The target was a DNA ligase OB-like domain-containing protein from Bradyrhizobium.

Target sequence: MEYANDLGHEGLVLRQRNHWIKVKPEETHDVTITGFFEGRGKHSGRLGYVTTAKGGVGSGFSDTERELLWAEAKAGRLVGQMIEVSCLEITLDGQFRHPFFVRMRPDKTVT

Starting nanobody binder, numbered sequentially along the chain: DVQLQASGGGSVQAGGSLRLSCVASQNITVFFSMGWYRQVPGSQRERVALIEYGKITYAGSVEGRFTISRDNAKNSIYLQMNNLKPEDSAVYYCRAQFITPYWGQGTQVTVSS

Folding the sequences together gives this model.
């Protein structure tokens, strides 16, 4: 297996048989939720995505998490919560590239 | 929305054992933490045993005697309490935290000398 690390690419690509595997180490960041939006379609009535200072995060939530987060949002308790987000990188403008929700961080949330 | 049901309390002689169970209404893998607290009248609830994203911690007074465990398939956590002492007598509460904590109803543990 061979890697090519080229400046300007989003990462190294590892080819294993018939599959492409992205192997650039993802970064994780702790960020504060600044807002939220209801989902569409299958996620109607539950969380669609949250907003942060580094951009929106709409992937990585389980169905249970979308339901619980939406309930907390309606109760007025979601804005200000700390979350862990993985991403490929942070852009020069300070925004997530390919963000993915990992977990809540109530242990890091300022009360 | 999240319900926790604790059971397994009772009366036992000093040196005996009890096993507490706590069943959640939700998939427990989403919780930042789950664990057991206890309270005697007139005191604040104190942490007994906690699982935080897989890391287990115990209060010093119970370490070596109590074991917390979880069964994700049954949405349950357990507290095995061995070598019980009269000072372990308390109401034991199950706690789970996603954002704010959810508490079960207490289960009384009474250890007589």

All structures and changes in binding described here were computed, not measured.

## Design 1: position 32

Changing binder phenylalanine 32 to leucine was predicted to be very harmful. In the starting design, which served as the reference, this CDR1 ring rested against target Pro106 and Asp107. With leucine, the binder could not be placed reliably, suggesting that the ring helped to seat it.

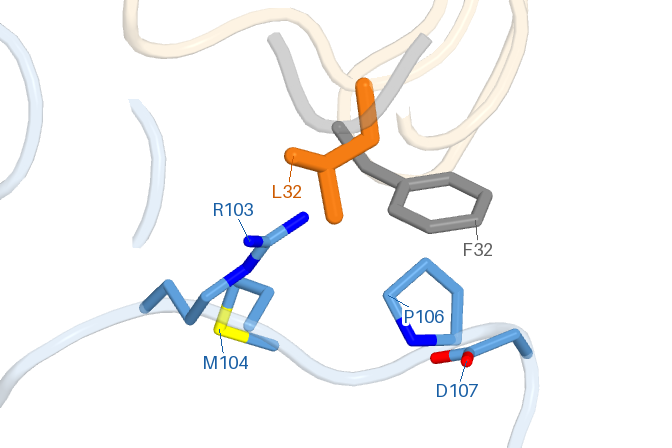
Phenylalanine 32 to leucine near target Pro106 and Asp107, with the old side chain gray, the new one orange and target residues blue. In every panel, a dashed line is a polar contact in that particular model; a bond that most other predictions lack is treated as absent in the text.

## Design 2: positions 98 and 102

Two CDR3 substitutions, phenylalanine 98 to tyrosine and tyrosine 102 to phenylalanine, sharply lowered computed binding. Binder Phe98 had covered target Leu68, Leu69 and Met104, while binder Tyr102 had hydrogen-bonded to target Glu72. No dependable complex emerged. Either adding a hydroxyl at a hydrophobic patch or removing one from a hydrogen bond could have been responsible.

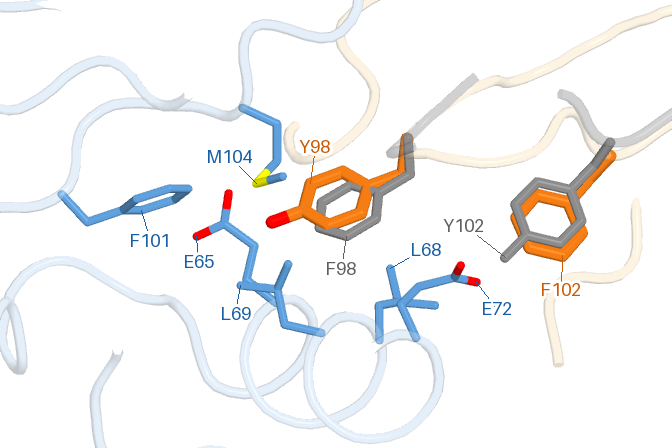
Phenylalanine 98 to tyrosine and tyrosine 102 to phenylalanine, with target Leu68, Leu69, Glu72 and Met104.

## Design 3: position 100

Changing threonine 100 to arginine in CDR3 was predicted to improve binding. Threonine had only grazed target Glu72 and Arg77. The longer, positive arginine formed a salt bridge with Glu72, which apparently outweighed repulsion from nearby Arg77. This design became the reference.

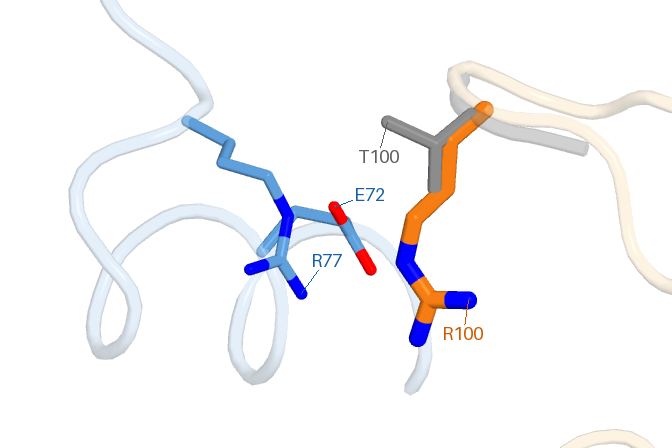
Threonine 100 to arginine, with target Glu72 and Arg77.

## Design 4: position 99

Computed binding fell steeply on changing isoleucine 99 to tryptophan in CDR3. Isoleucine had fitted against target Glu72, Gln81 and Met104. The variant had no reliable placement, perhaps because the indole was too bulky for that space.

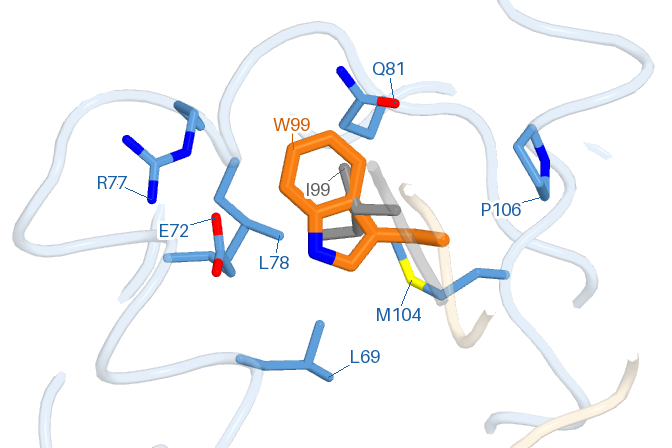
Isoleucine 99 to tryptophan, with target Glu72, Gln81 and Met104.

## Design 5: position 100

Changing binder arginine 100 to methionine was predicted to impair binding severely. Methionine lay against target Arg77 but could not retain the salt bridge to target Glu72, and binder Gln26 lost contact with target Thr64. A long side chain without the charge therefore seemed insufficient.

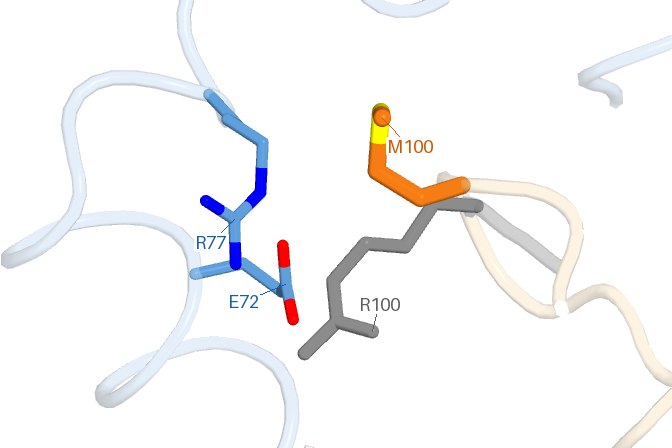
Arginine 100 to methionine, with target Glu72 and Arg77.

## Design 6: positions 27 and 99

Together, asparagine 27 to serine in CDR1 and isoleucine 99 to tyrosine in CDR3 were predicted to be very harmful. The asparagine had merely brushed target Thr64, whereas the isoleucine had engaged target Glu72, Gln81 and Met104. The new arrangement was uncertain, and this pair alone could not separate the two effects.

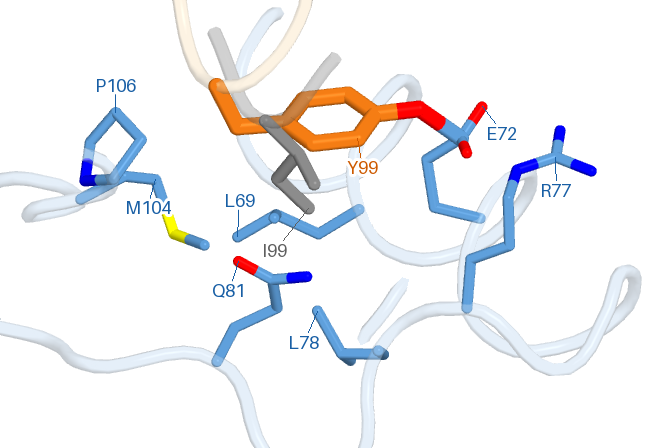
Isoleucine 99 to tyrosine, with target Glu72, Gln81 and Met104.

## Design 7: position 99

Made alone, the binder substitution isoleucine 99 to tyrosine also drove computed binding far down and left the complex unresolved. Tyrosine was thus sufficient to explain the preceding loss. As with tryptophan, an aromatic ring probably crowded the site beside target Gln81.

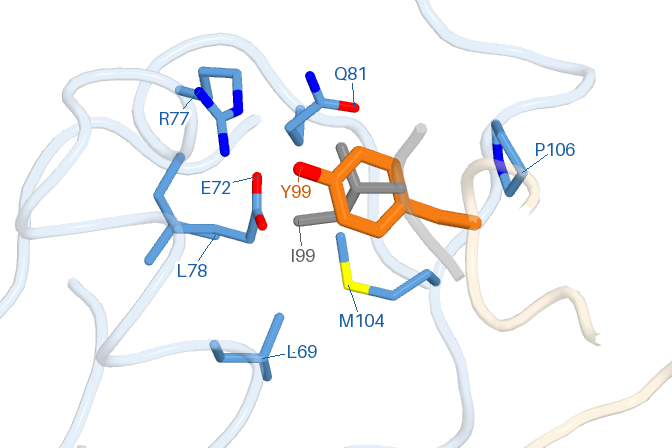
Isoleucine 99 to tyrosine alone, with target Leu69, Glu72, Gln81 and Met104.

## Design 8: position 32

Phenylalanine 32 to leucine, now in the binder carrying Arg100, was predicted to impair binding. Leucine kept contact with target Pro106 but exchanged target Asp107 for Arg103 and Met104. Binder Tyr53 gained packing and a hydrogen bond with target Asp107, apparently too little to compensate for the missing ring.

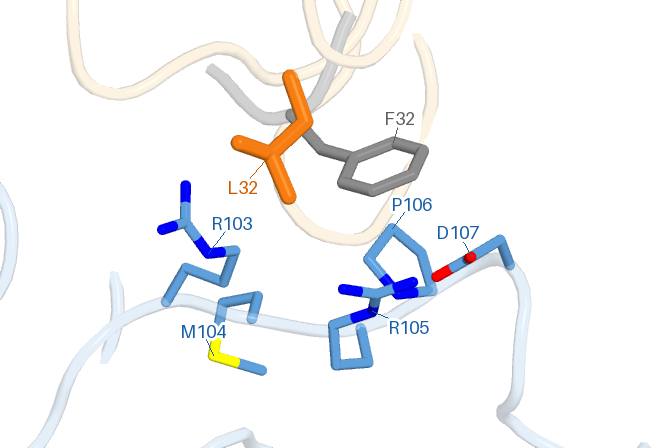
Phenylalanine 32 to leucine, with target Arg103, Met104, Pro106 and Asp107.

## Design 9: positions 98 and 102

Combining phenylalanine 98 to valine with tyrosine 102 to histidine in CDR3 greatly reduced computed binding. Phenylalanine had pressed against target Glu65, Leu68, Leu69 and Met104, but the short valine scarcely reached the hydrophobic patch. Histidine lost the hydrogen bond to target Glu72 and found no stable partner. Both losses may have contributed.

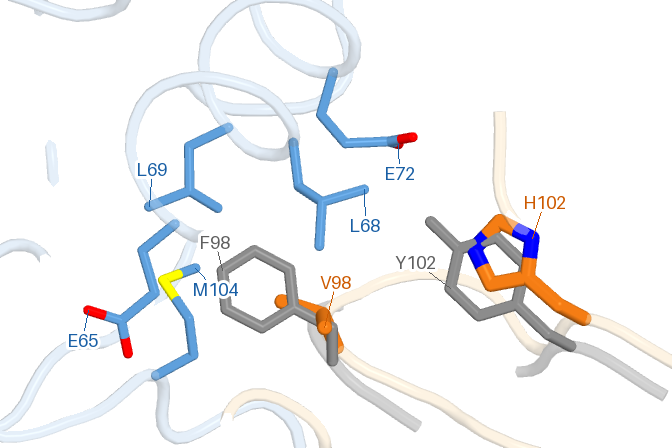
Phenylalanine 98 to valine and tyrosine 102 to histidine, with target Leu68, Leu69, Glu72 and Met104.

## Design 10: positions 26 and 98

Glutamine 26 to valine in CDR1, paired with phenylalanine 98 to tryptophan in CDR3, was predicted to be strongly harmful. Valine retained little of glutamine's contact with target Thr64. Tryptophan kept phenylalanine's partners, yet binder Val30, Phe32 and Tyr53 lost their packing with target Glu65, Asp107 and Arg103, respectively. The larger ring may have displaced neighboring loops, although its effect was not isolated.

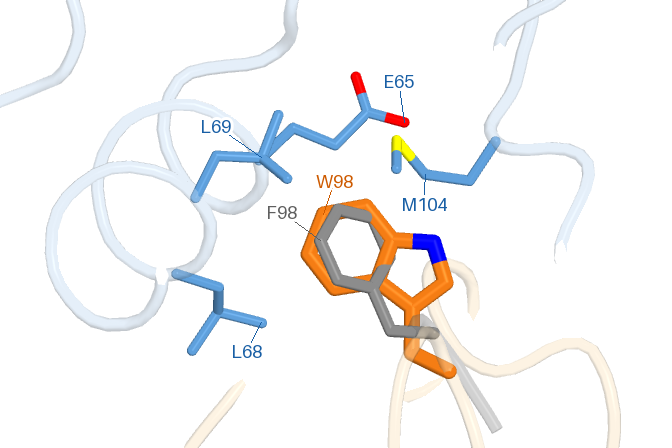
Phenylalanine 98 to tryptophan, with target Glu65, Leu68, Leu69 and Met104.

## Design 11: positions 32 and 100

With the binder substitutions phenylalanine 32 to tyrosine and arginine 100 to isoleucine, computed binding dropped sharply. Tyrosine made no lasting contact where phenylalanine had met target Pro106 and Asp107. Isoleucine touched target Arg77 but offered no charge to target Glu72. Either loss could have accounted for the decline.

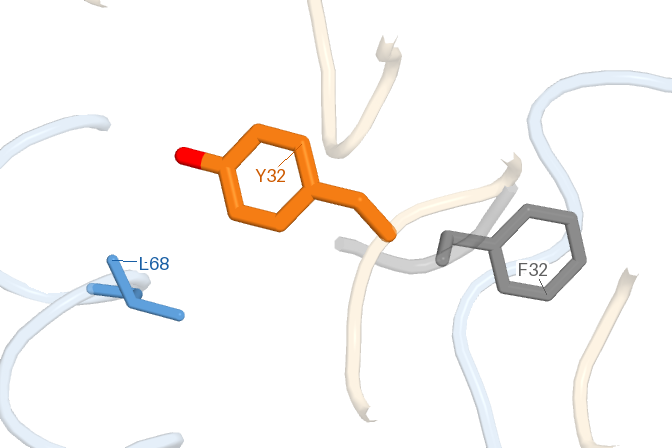
Phenylalanine 32 to tyrosine, with target Leu68 and the old binder superimposed on the new pose.

## Design 12: position 97

Changing glutamine 97 to leucine in CDR3 was predicted to be helpful. Both side chains lay against target Pro106, so the contacts alone did not explain the gain, although nonpolar leucine plausibly suited the proline ring better. Leu97 joined Arg100 in the reference.

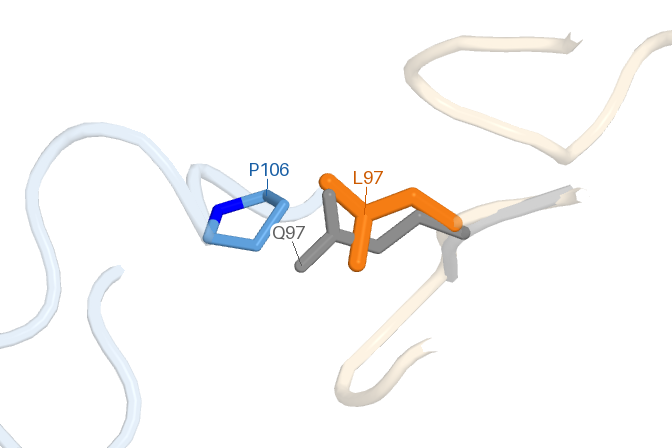
Glutamine 97 to leucine, with target Pro106.

## Design 13: positions 53 and 98

Tyrosine 53 to glutamate in CDR2 and phenylalanine 98 to leucine in CDR3 together raised computed binding. The tyrosine had hydrogen-bonded to target Glu84 and leaned on target Arg103 and Arg105. Glutamate instead formed a salt bridge with Arg105, despite the nearby negative charges of target Glu84 and Asp107. Leucine preserved the contacts with target Leu68, Leu69 and Met104 but not Glu65, and binder Phe32 lost contact with target Arg105. The new charge pair may have helped, but neither substitution was tested alone. Both entered the reference.

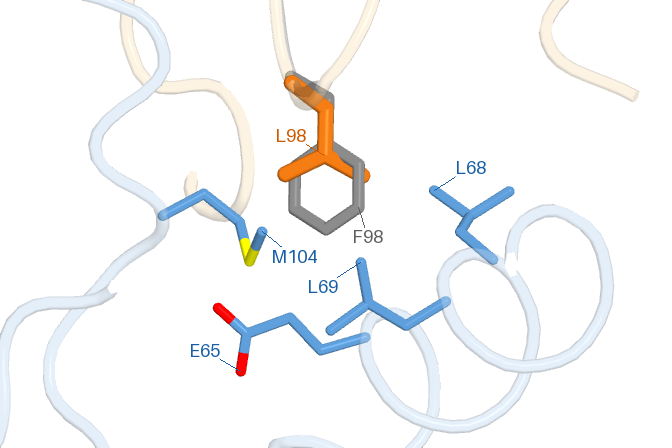
Phenylalanine 98 to leucine, with target Glu65, Leu68, Leu69 and Met104.

## Design 14: positions 26 and 99

The binder substitutions glutamine 26 to lysine and isoleucine 99 to threonine were jointly predicted to improve binding. Lysine traded contact with target Thr64 for a salt bridge to target Glu67 and packing against Leu68. Threonine gave up target Leu69 and Met104 but stayed against Glu72 and Gln81, hydrogen-bonding to the former and, through the backbone, to the latter. Either set of polar contacts could have supplied the gain, and both substitutions were carried forward.

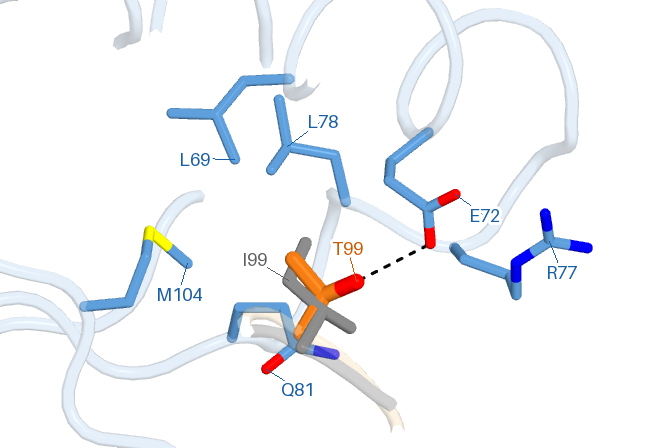
Isoleucine 99 to threonine, with target Leu69, Glu72, Gln81 and Met104.

## Design 15: position 26

Changing binder lysine 26 to arginine was predicted to be harmless, leaving binding about the same. Arginine kept the salt bridge to target Glu67 and the contact with Leu68, and also reached target Thr64. Either positive side chain seemed adequate, and the reference retained lysine.

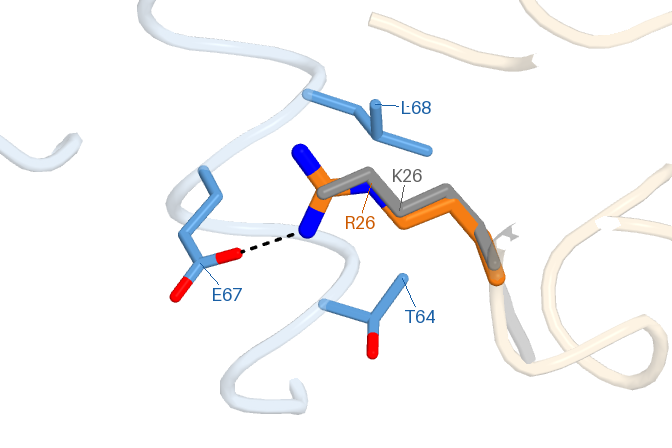
Lysine 26 to arginine, with target Thr64, Glu67 and Leu68.

## Design 16: position 100

Changing binder arginine 100 to valine caused a large fall in computed binding. Valine still met target Arg77, but the salt bridge to target Glu72 disappeared, as did the backbone hydrogen bond from binder Thr99 to target Gln81. Arginine may therefore also have steadied its neighbor.

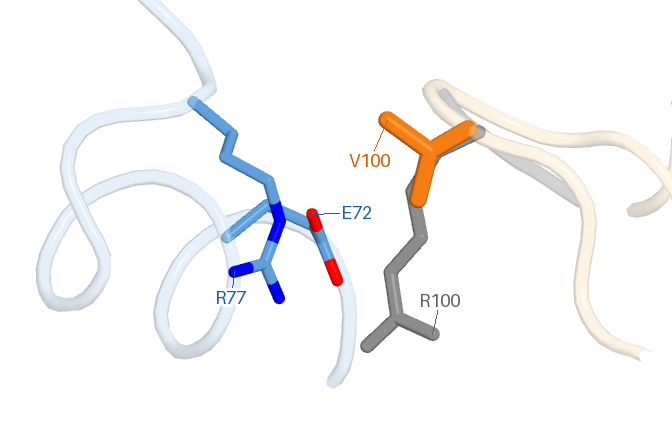
Arginine 100 to valine, with target Glu72 and Arg77.

## Design 17: positions 30 and 100

Valine 30 to arginine in CDR1, together with arginine 100 to lysine in CDR3, was predicted to impair binding greatly. Valine had sat against target Thr64 and Glu65, and the original arginine had paired with target Glu72. The variant yielded no trustworthy structure, so crowding at position 30 could not be distinguished from poorer charge pairing by lysine.

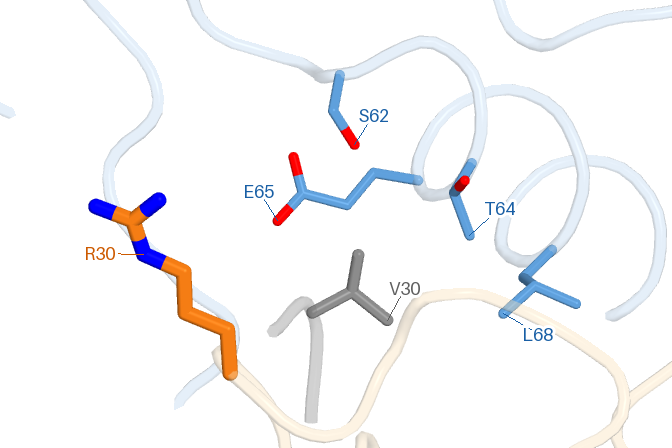
Valine 30 to arginine, with target Ser62, Thr64, Glu65 and Leu68 and the variant superimposed on the earlier design's pose.

## The resulting interface

Design 14 was the best overall, with predicted binding far above that of the start and a confidently modelled interface. It carried the new residues Lys26, Glu53, Leu97, Leu98, Thr99 and Arg100.

Final binder sequence: DVQLQASGGGSVQAGGSLRLSCVASKNITVFFSMGWYRQVPGSQRERVALIEEGKITYAGSVEGRFTISRDNAKNSIYLQMNNLKPEDSAVYYCRALLTRPYWGQGTQVTVSS

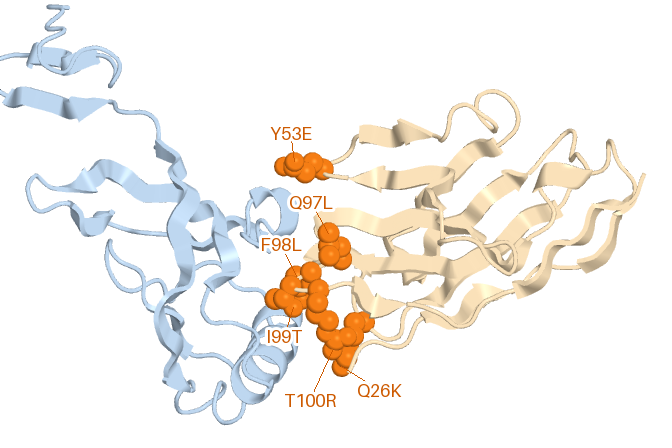
The final complex, with the target pale blue, the binder pale orange and side chains that differ from the start as orange spheres.

The predictions favored a nonpolar center of moderately sized side chains. Binder Leu98 covered target Leu68, Leu69 and Met104, while binder Leu97 and Phe32 met target Pro106. Around this center they favored complementary charges, most clearly arginine at binder position 100 facing target Glu72. The best-scoring binders also had lysine or arginine at 26 for target Glu67, glutamate at 53 for target Arg105, and a small, hydrogen-bonding threonine at 99, although these gains, like that involving Leu98, arose only in pairs.

The predictions disfavored large aromatic residues at binder position 99, uncharged residues at 100 and leucine in place of Phe32. On the weaker evidence of paired substitutions, they also favored keeping binder Val30 and the hydrogen-bonding Tyr102, and avoiding tyrosine at 32 and valine, tyrosine or tryptophan at 98.